# Substitutions in a minibinder against a bacterial cupin protein

The target is a bacterial (S)-ureidoglycine aminohydrolase cupin domain-containing protein.

Target sequence: METILFKKQGEAHFTKEFDGKTTSDRIILPEPDGCRVKVTMFRPKVGFHALDIAYTCDETVHMVSGEIRIHLPDGTDVDLERGDTYLAPAGAVYGLTALANSEVFCVFSQAGDGPLPDDT

Starting binder sequence: SRVLAALTPEQLEQLRARYDVRVEEDGDRADVTVTSPEPVVHLRGATLADAARLLRALADAPDKTSSEIVREQAKKMTGPGASMTVFPADLAEQ

The two are predicted to dock like this:
């Protein structure tokens, strides 16, 4: 990508729906936008529950509003609220419950064997 | 289905005996839904190779749970934006 990409409010490529209430706005996508990241705003409604989730790339998550519970494979839970951040590495498995209606900003980036960073 | 064509007849027989499998292909990517009434495994945006590998793993490993297989296969998947998710059946849609 040779120019700065701007996405104003309402300019998502599309909105994906789950269970009729929970949504995810697909704001930036690698192929249409010519970049190496996917950016979404995930809006789970209270009671949304996924037992196990895994992605093929790193997922960085920032809580914009609300409250979610992350269920780790060892059985522990981590509650996150506005201002909290986590990173799920590629292949990490976790569950998620929305404890309140939430806005969750998600960035998916390629991990691992990509080109080495420039030393300069 | 190019994904299902990558399984042997024996693997396809084992897969269909244990699971209800739906494959929707779009170019070089596929969405896969696997139901064994509960839980439901949902693969989104996978490469055709990764989708086939998941289905072969399900066919070849009758003693493993969907969660065990998801954990093993997720580390091998490629391509940005793909996901593999296990849901309770009443949350599986779209």
């Amino acid at each position: 990508m040779e120019t700065i990409l701007f996405k104003k409010q309402g300019e998502a490529h599309f909105t994906k729906e789950f269970d009729g209430k929970t949504t995810s706005d697909r704001i930036i996508l690698p192929e249409p936008d010519g970049c190496r990241v996917k950016v979404t705003m995930f809006r789970p409604k209270v009671g949304f529950h996924a037992l196990d989730i895994a992605y093929t790339c790193d997922e960085t998550v920032h809580m914009v509003s609300g409250e979610i519970r992350i269920h780790l494979p060892d059985g522990t839970d981590v509650d996150l609220e506005r201002g909290d951040t986590y990173l799920a590495p590629a292949g990490a498995v976790y569950g998620l419950t929305a404890l309140a209606n939430s806005e969750v900003f998600c960035v998916f980036s390629q991990a691992g064997d990509g080109p080495l960073p420039d030393d300069t | 289905s190019r994904v299902l064509a990558a399984l042997t007849p024996e693997q396809l027989e084992q897969l269909r005996a244990r699971y209800d499998v739906r494959v929707e292909e779009d170019g070089d990517r596929a969405d896969v839904t696997v139901t064994s009434p509960e839980p439901v495994v949902h693969l989104r945006g996978a490469t055709l190779a990764d989708a086939a590998r998941l289905l072969r793993a399900l066919a070849d490993a009758p003693d493993k749970t969907s969660s065990e297989i998801v954990r093993e296969q997720a580390k091998k998947m490629t391509g940005p934006g793909a996901s593999m998710t296990v849901f309770p059946a009443d949350l599986a849609e779209q």

All structures and binding effects here are computed, not measured.

## Tyrosine in place of Pro88

Q: Does tyrosine in place of the binder's Pro88 gain or lose affinity compared with the starting sequence?

A: It loses predicted affinity. Pro88 ends the binder's main contact strand and rests against the target's Leu51. The variant cannot be placed reliably, but a large aromatic ring may not fit where compact proline does.

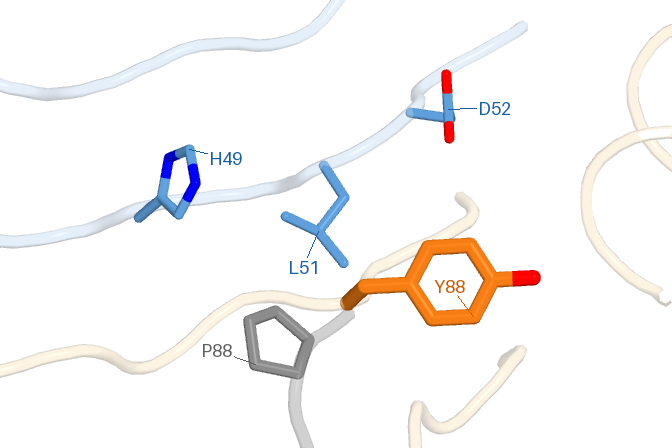
Tyrosine in place of Pro88, overlaid on the earlier pose near His49, Leu51 and Asp52, with the old side chain gray, the new one orange and target residues blue. In every panel, a dashed line is a polar contact in that particular model; the text goes by what most predictions agree on, which may be fewer bonds.

## Valine in place of Thr85

Q: Is valine in place of the binder's Thr85 a neutral change for binding?

A: No, it is predicted to be beneficial. Both residues lie against the target's Ile53. Valine keeps threonine's shape but trades a hydroxyl for a methyl group, which probably suits that hydrophobic neighbor better. This variant becomes the parent sequence, on which further substitutions are made.

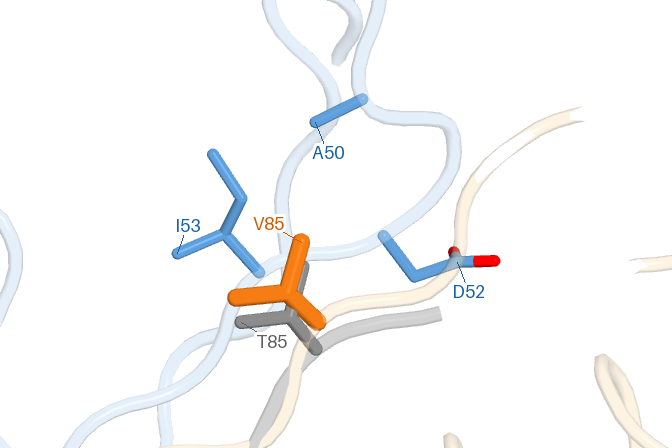
Valine in place of Thr85, with the target's Ala50, Asp52 and Ile53.

## Tyrosine in place of Met77

Q: With tyrosine in place of Met77, does the binder retain, exceed or fall short of the parent sequence's binding?

A: It falls far short in the prediction. Met77 sits in a loop and leans on the target's Thr56. The variant's position is uncertain, though a rigid ring may be unable to settle where flexible methionine can.

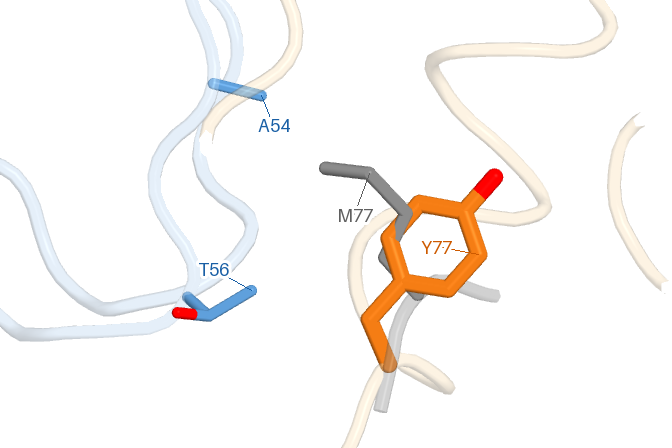
Tyrosine in place of Met77, with the target's Ala54 and Thr56.

## Aspartate in place of Ala74

Q: How does a binder with aspartate in place of Ala74 stack up against the parent sequence?

A: Far behind on predicted binding. Ala74, in the helix facing the target, only grazes the target's Ala54, Gly91 and Val93. No dependable complex emerges with aspartate, plausibly because burying a charge among these nonpolar residues is costly.

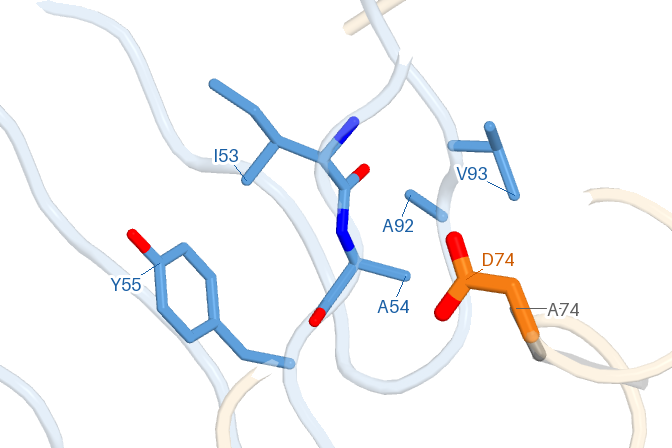
Aspartate in place of Ala74, overlaid on the earlier pose near the target's Ile53, Ala54, Tyr55 and Val93.

## Glycine in place of Ser83, leucine in place of Met84

Q: Do glycine in place of the binder's Ser83 and leucine in place of its Met84 improve binding?

A: No, predicted binding is much worse. Ser83 contacts the target's Tyr55, and Met84 pairs backbone to backbone with the target's Ala54. The variant has no trustworthy placement. Glycine may loosen the strand, but neither substitution is tested alone.

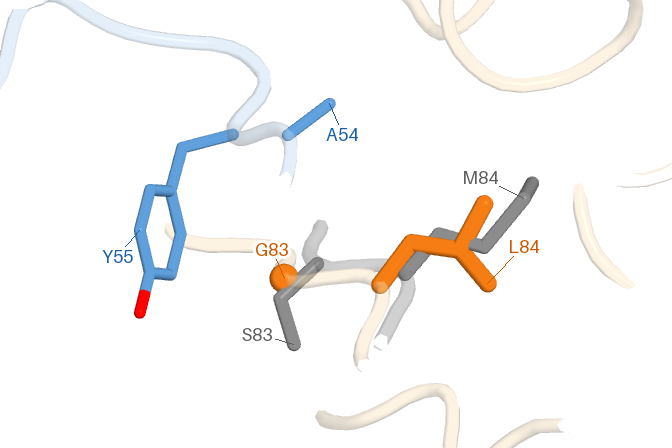
Glycine in place of Ser83 and leucine in place of Met84, with the target's Ala54 and Tyr55.

## Phenylalanine in place of Pro39

Q: Does phenylalanine in place of the binder's Pro39 gain or lose affinity for the target?

A: It gains a great deal of predicted affinity. Pro39, in another binder strand, just brushes the target's Leu51, and phenylalanine makes no consistent contact, so the contacts do not explain the gain. Removing proline, which lacks a backbone NH, may steady the binder's own sheet. This variant is the new parent sequence.

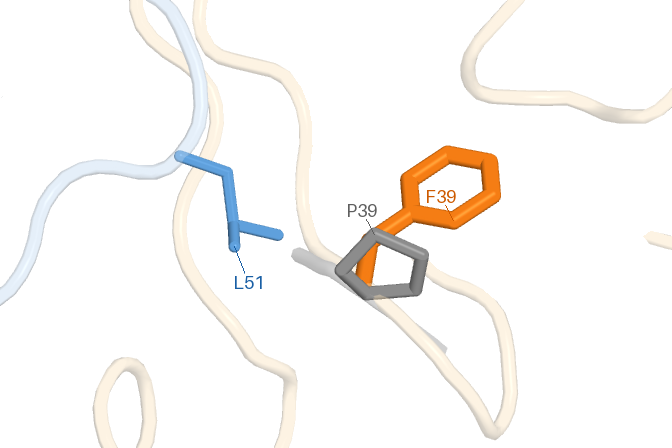
Phenylalanine in place of Pro39, with the target's Leu51.

## Phenylalanine in place of Val86

Q: Is phenylalanine in place of the binder's Val86 a neutral change?

A: No, it is predicted to be highly detrimental. Val86 nestles against the target's Leu51 and Asp52 and forms backbone hydrogen bonds with both. The variant's binding mode is unresolved, but the bulky ring could push the paired strands apart.

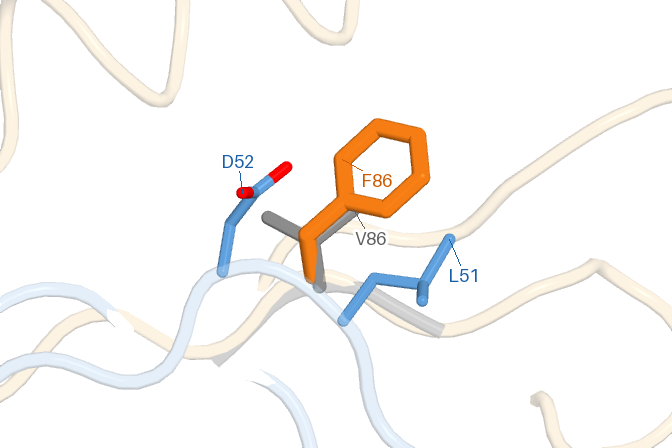
Phenylalanine in place of Val86, with the target's Leu51 and Asp52.

## Arginine in place of Lys75

Q: Does arginine in place of the binder's Lys75 retain, exceed or fall short of the parent sequence's binding?

A: It retains the predicted binding. From the helix, lysine skims the target's Gly91 and Val93, and arginine also reaches Pro73, just as lightly. The binder's Arg71 loses its packing against the target's Asp52, with no evident cost. Lysine stays.

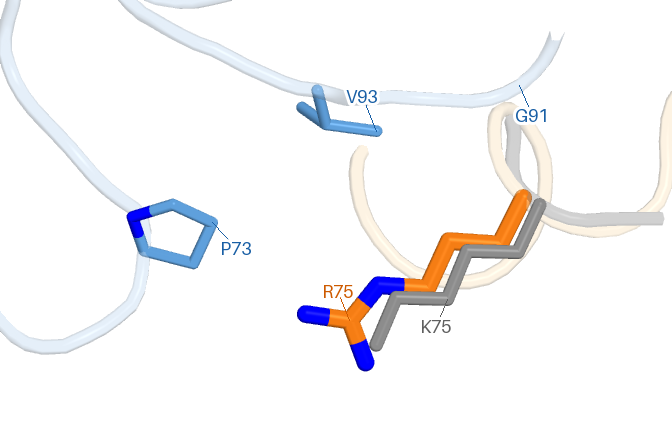
Arginine in place of Lys75, with the target's Pro73, Gly91 and Val93.

## Leucine in place of Val85

Q: How does leucine in place of the binder's Val85 compare with the parent sequence?

A: Roughly level in predicted binding. Valine sits snugly against the target's Ile53, while leucine makes only glancing contact with it and Asp52. Given the threonine result, nonpolar character seems to matter more here than exact shape. Valine is kept.

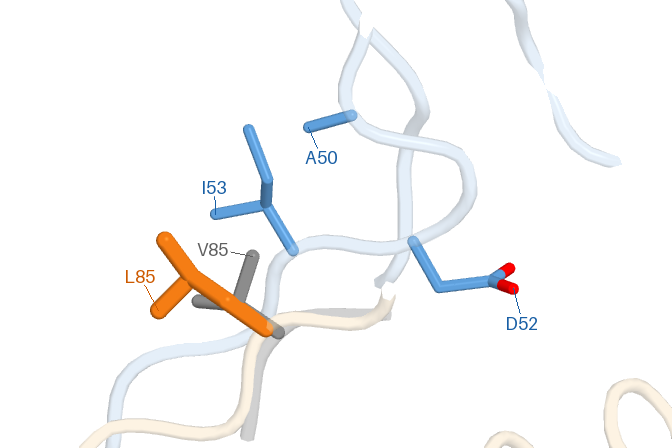
Leucine in place of Val85, with the target's Ala50, Asp52 and Ile53.

## Aspartate in place of Ala82

Q: Does aspartate in place of the binder's Ala82 improve binding?

A: No, it makes predicted binding much worse. This loop residue hydrogen-bonds through its backbone to the target's Thr56. Aspartate keeps those bonds and adds side-chain contact, while the binder's helix gains a hydrogen bond to the target's Asp52 and rearranges its packing. These contacts do not account for the loss; a charge held against the target without a partner might.

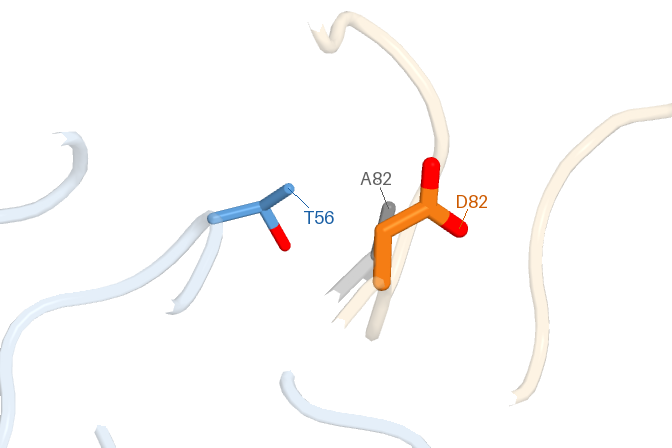
Aspartate in place of Ala82, with the target's Thr56.

## Lysine in place of Gly79, valine in place of Gly81

Q: With lysine in place of Gly79 and valine in place of Gly81, does the binder gain or lose affinity?

A: It loses much of its predicted affinity. Both glycines hydrogen-bond through their backbones to the target's Thr56, and Gly81 also bonds to its Pro115. All these bonds vanish: lysine has no lasting contact and valine merely grazes Thr56, while the helix contacts shift. The loop may need glycine's backbone freedom at one or both positions.

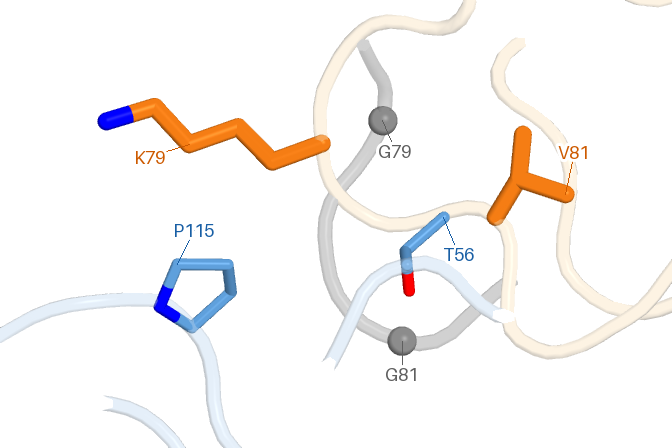
Lysine in place of Gly79 and valine in place of Gly81, with the old binder overlaid on the new pose near the target's Thr56 and Pro115.

## Lysine in place of Ala82, glutamine in place of Pro88

Q: Are lysine in place of the binder's Ala82 and glutamine in place of its Pro88 neutral together?

A: No, the pair is predicted to be very detrimental. The original residues meet the target's Thr56 and Leu51, at opposite ends of the contact strand. The variant cannot be positioned with any certainty, and either substitution could be responsible.

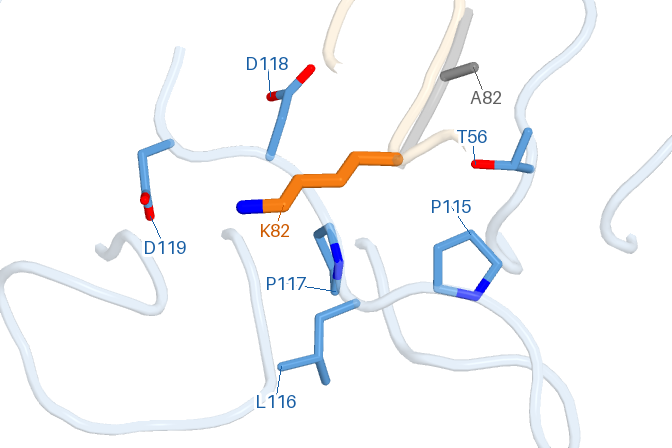
Lysine in place of Ala82, with the target's Thr56 and its stretch from Pro115 to Asp119.

## Tyrosine in place of Pro88, alongside Val85 and Phe39

Q: Now that the parent sequence carries Val85 and Phe39, does tyrosine in place of Pro88 retain, exceed or fall short of its binding?

A: It falls far short, as modelled. Proline again lies against the target's Leu51, and tyrosine again leaves the complex ill-defined. A loss in both backgrounds suggests a local problem of size or backbone shape.

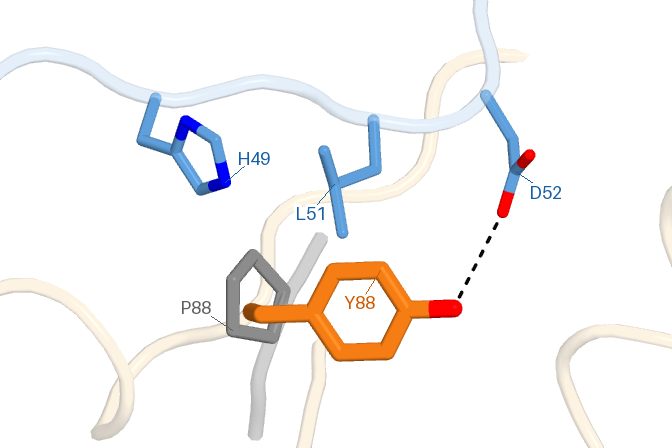
Tyrosine in place of Pro88, with the target's His49, Leu51 and Asp52.

## Glutamine in place of Phe39, leucine in place of Ala82

Q: How does a binder with glutamine in place of Phe39 and leucine in place of Ala82 stack up?

A: Roughly level with the parent sequence in predicted binding. Glutamine contacts the target's Leu51, where phenylalanine has no steady hold. Leucine keeps the backbone bonds to the target's Thr56 and presses against it, and the binder's Ser67 gains a hydrogen bond to the target's Asp52. Unless opposing effects cancel, position 39 needs no aromatic ring and position 82 tolerates uncharged bulk. Neither substitution is kept.

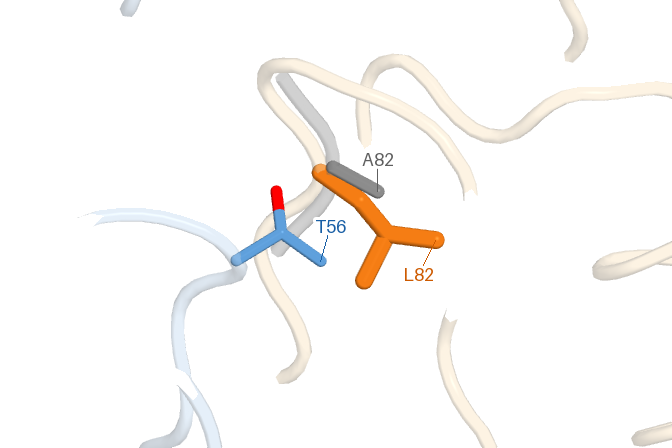
Leucine in place of Ala82, with the target's Thr56.

## Proline in place of Ser66, isoleucine in place of Met84

Q: Do proline in place of the binder's Ser66 and isoleucine in place of its Met84 improve binding?

A: Yes, predicted binding improves. Position 66, in the helix, has no regular target contact either way. Isoleucine, which favors strands, keeps the backbone pairing with the target's Ala54 and adds packing against it. The binder's Phe39 now meets the target's Leu51, and Ser67 hydrogen-bonds to the target's Asp52. Credit cannot be divided between the substitutions, and both enter the parent sequence.

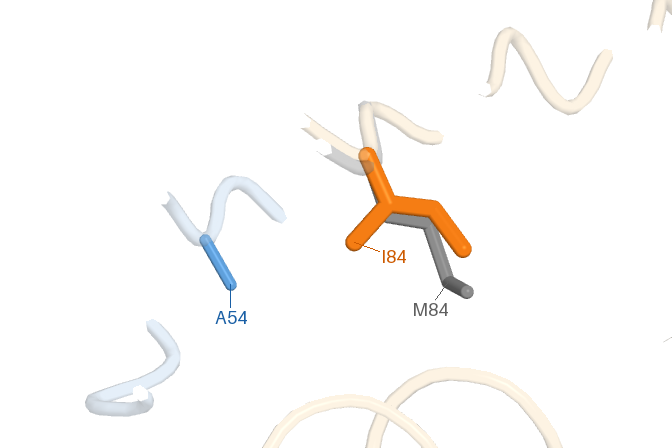
Isoleucine in place of Met84, with the target's Ala54.

## Valine in place of Ala92

Q: Does valine in place of the binder's Ala92 gain or lose affinity?

A: Neither; predicted affinity is conserved. Neither residue engages the target consistently from the binder's tail, so the extra nonpolar surface apparently goes unused. Alanine stays.

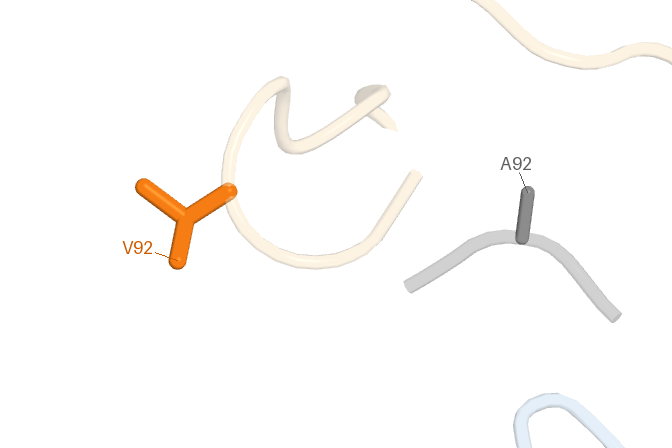
Valine in place of Ala92, with the old binder overlaid on the new pose and no target residue close enough to draw.

## Lysine in place of Phe87

Q: Is lysine in place of the binder's Phe87 neutral for binding?

A: No, it is predicted to be detrimental. Phe87 lies against the target's Phe48 and Ala50, whereas lysine keeps only Ala50. Losing the contact between two aromatic residues is the likely cost.

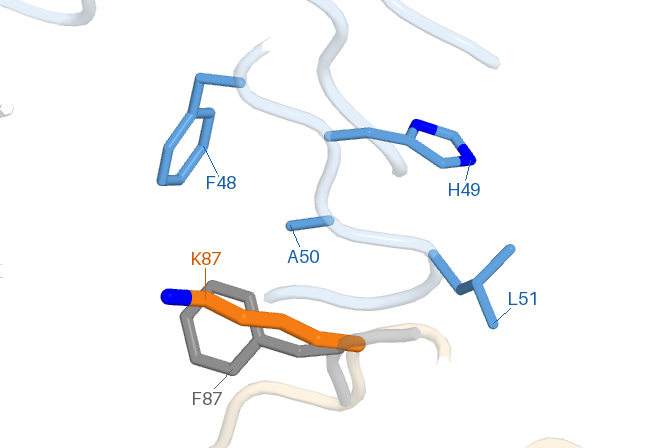
Lysine in place of Phe87, with the target's Phe48, His49, Ala50 and Leu51.

## Alanine in place of Pro80

Q: Does alanine in place of the binder's Pro80 retain, exceed or fall short of the parent sequence's binding?

A: It retains it in the prediction. Both residues touch the target's Pro115, so this loop contact seems not to need proline's ring. The parent sequence is unchanged.

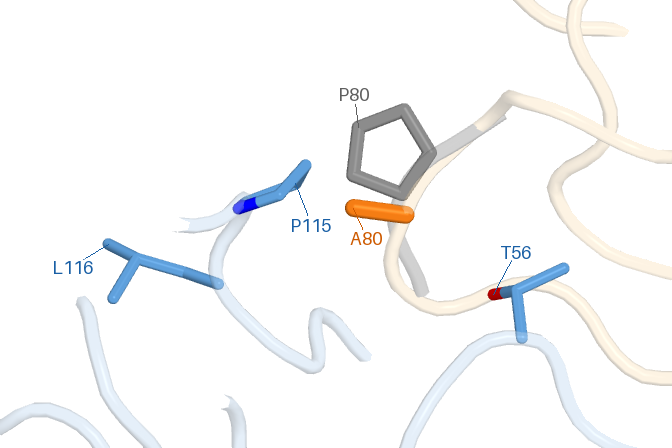
Alanine in place of Pro80, with the target's Thr56, Pro115 and Leu116.

## Alanine in place of Glu13

Q: How does alanine in place of the binder's Glu13 compare with the parent sequence?

A: Roughly level on predicted binding. This helical position makes no sustained target contact before or after, so its charge appears dispensable for binding. The substitution is not carried forward.

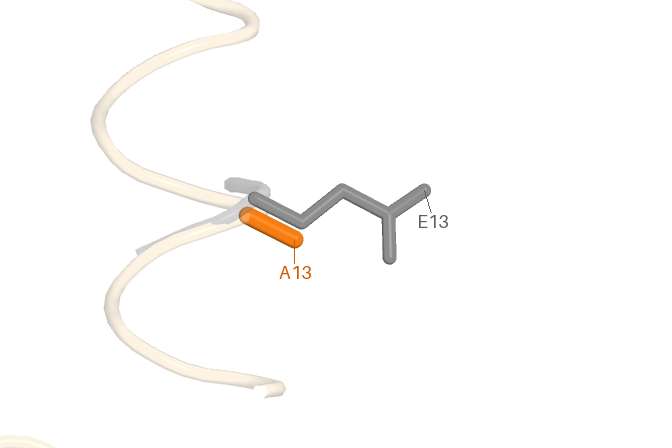
Alanine in place of Glu13, with no target residue close enough to draw.

## What this target wants from a binder

The best design carries Phe39, Pro66, Ile84 and Val85. It is predicted to bind far better than the starting sequence, with a confidently modelled interface.

Final binder sequence: SRVLAALTPEQLEQLRARYDVRVEEDGDRADVTVTSPEFVVHLRGATLADAARLLRALADAPDKTPSEIVREQAKKMTGPGASIVVFPADLAEQ

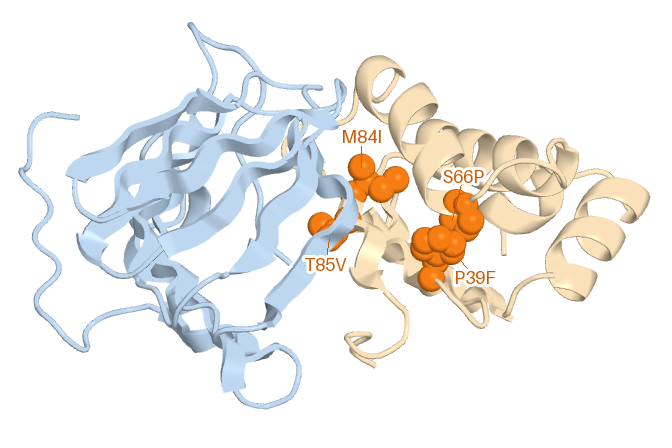
The final complex, with the target pale blue, the binder pale orange and side chains that differ from the start as orange spheres.

The predictions favor a binder strand that runs along the target from Phe48 to Thr56, with backbone pairing at binder positions 82, 84 and 86. Its preferred side chains are mostly nonpolar: valine or leucine at 85 against the target's Ile53, compact valine at 86 and proline at 88 beside Leu51, and phenylalanine at 87 against Phe48. Isoleucine at 84 also fits, though it is tested only with Pro66.

Around that strand, they favor keeping the binder's Met77, Gly79 and Gly81 at the target's Thr56, and small, uncharged Ala74 in the helix. The binder's Ser67 and Arg71 supply a hydrogen bond and a salt bridge to the target's Asp52, although neither is varied. Binder positions 13, 75, 80 and 92 tolerate the substitutions tried.

The predictions argue against aromatic bulk at binder positions 77, 86 and 88, aspartate at 74 or 82, lysine at 87, proline at 39, and replacing both loop glycines.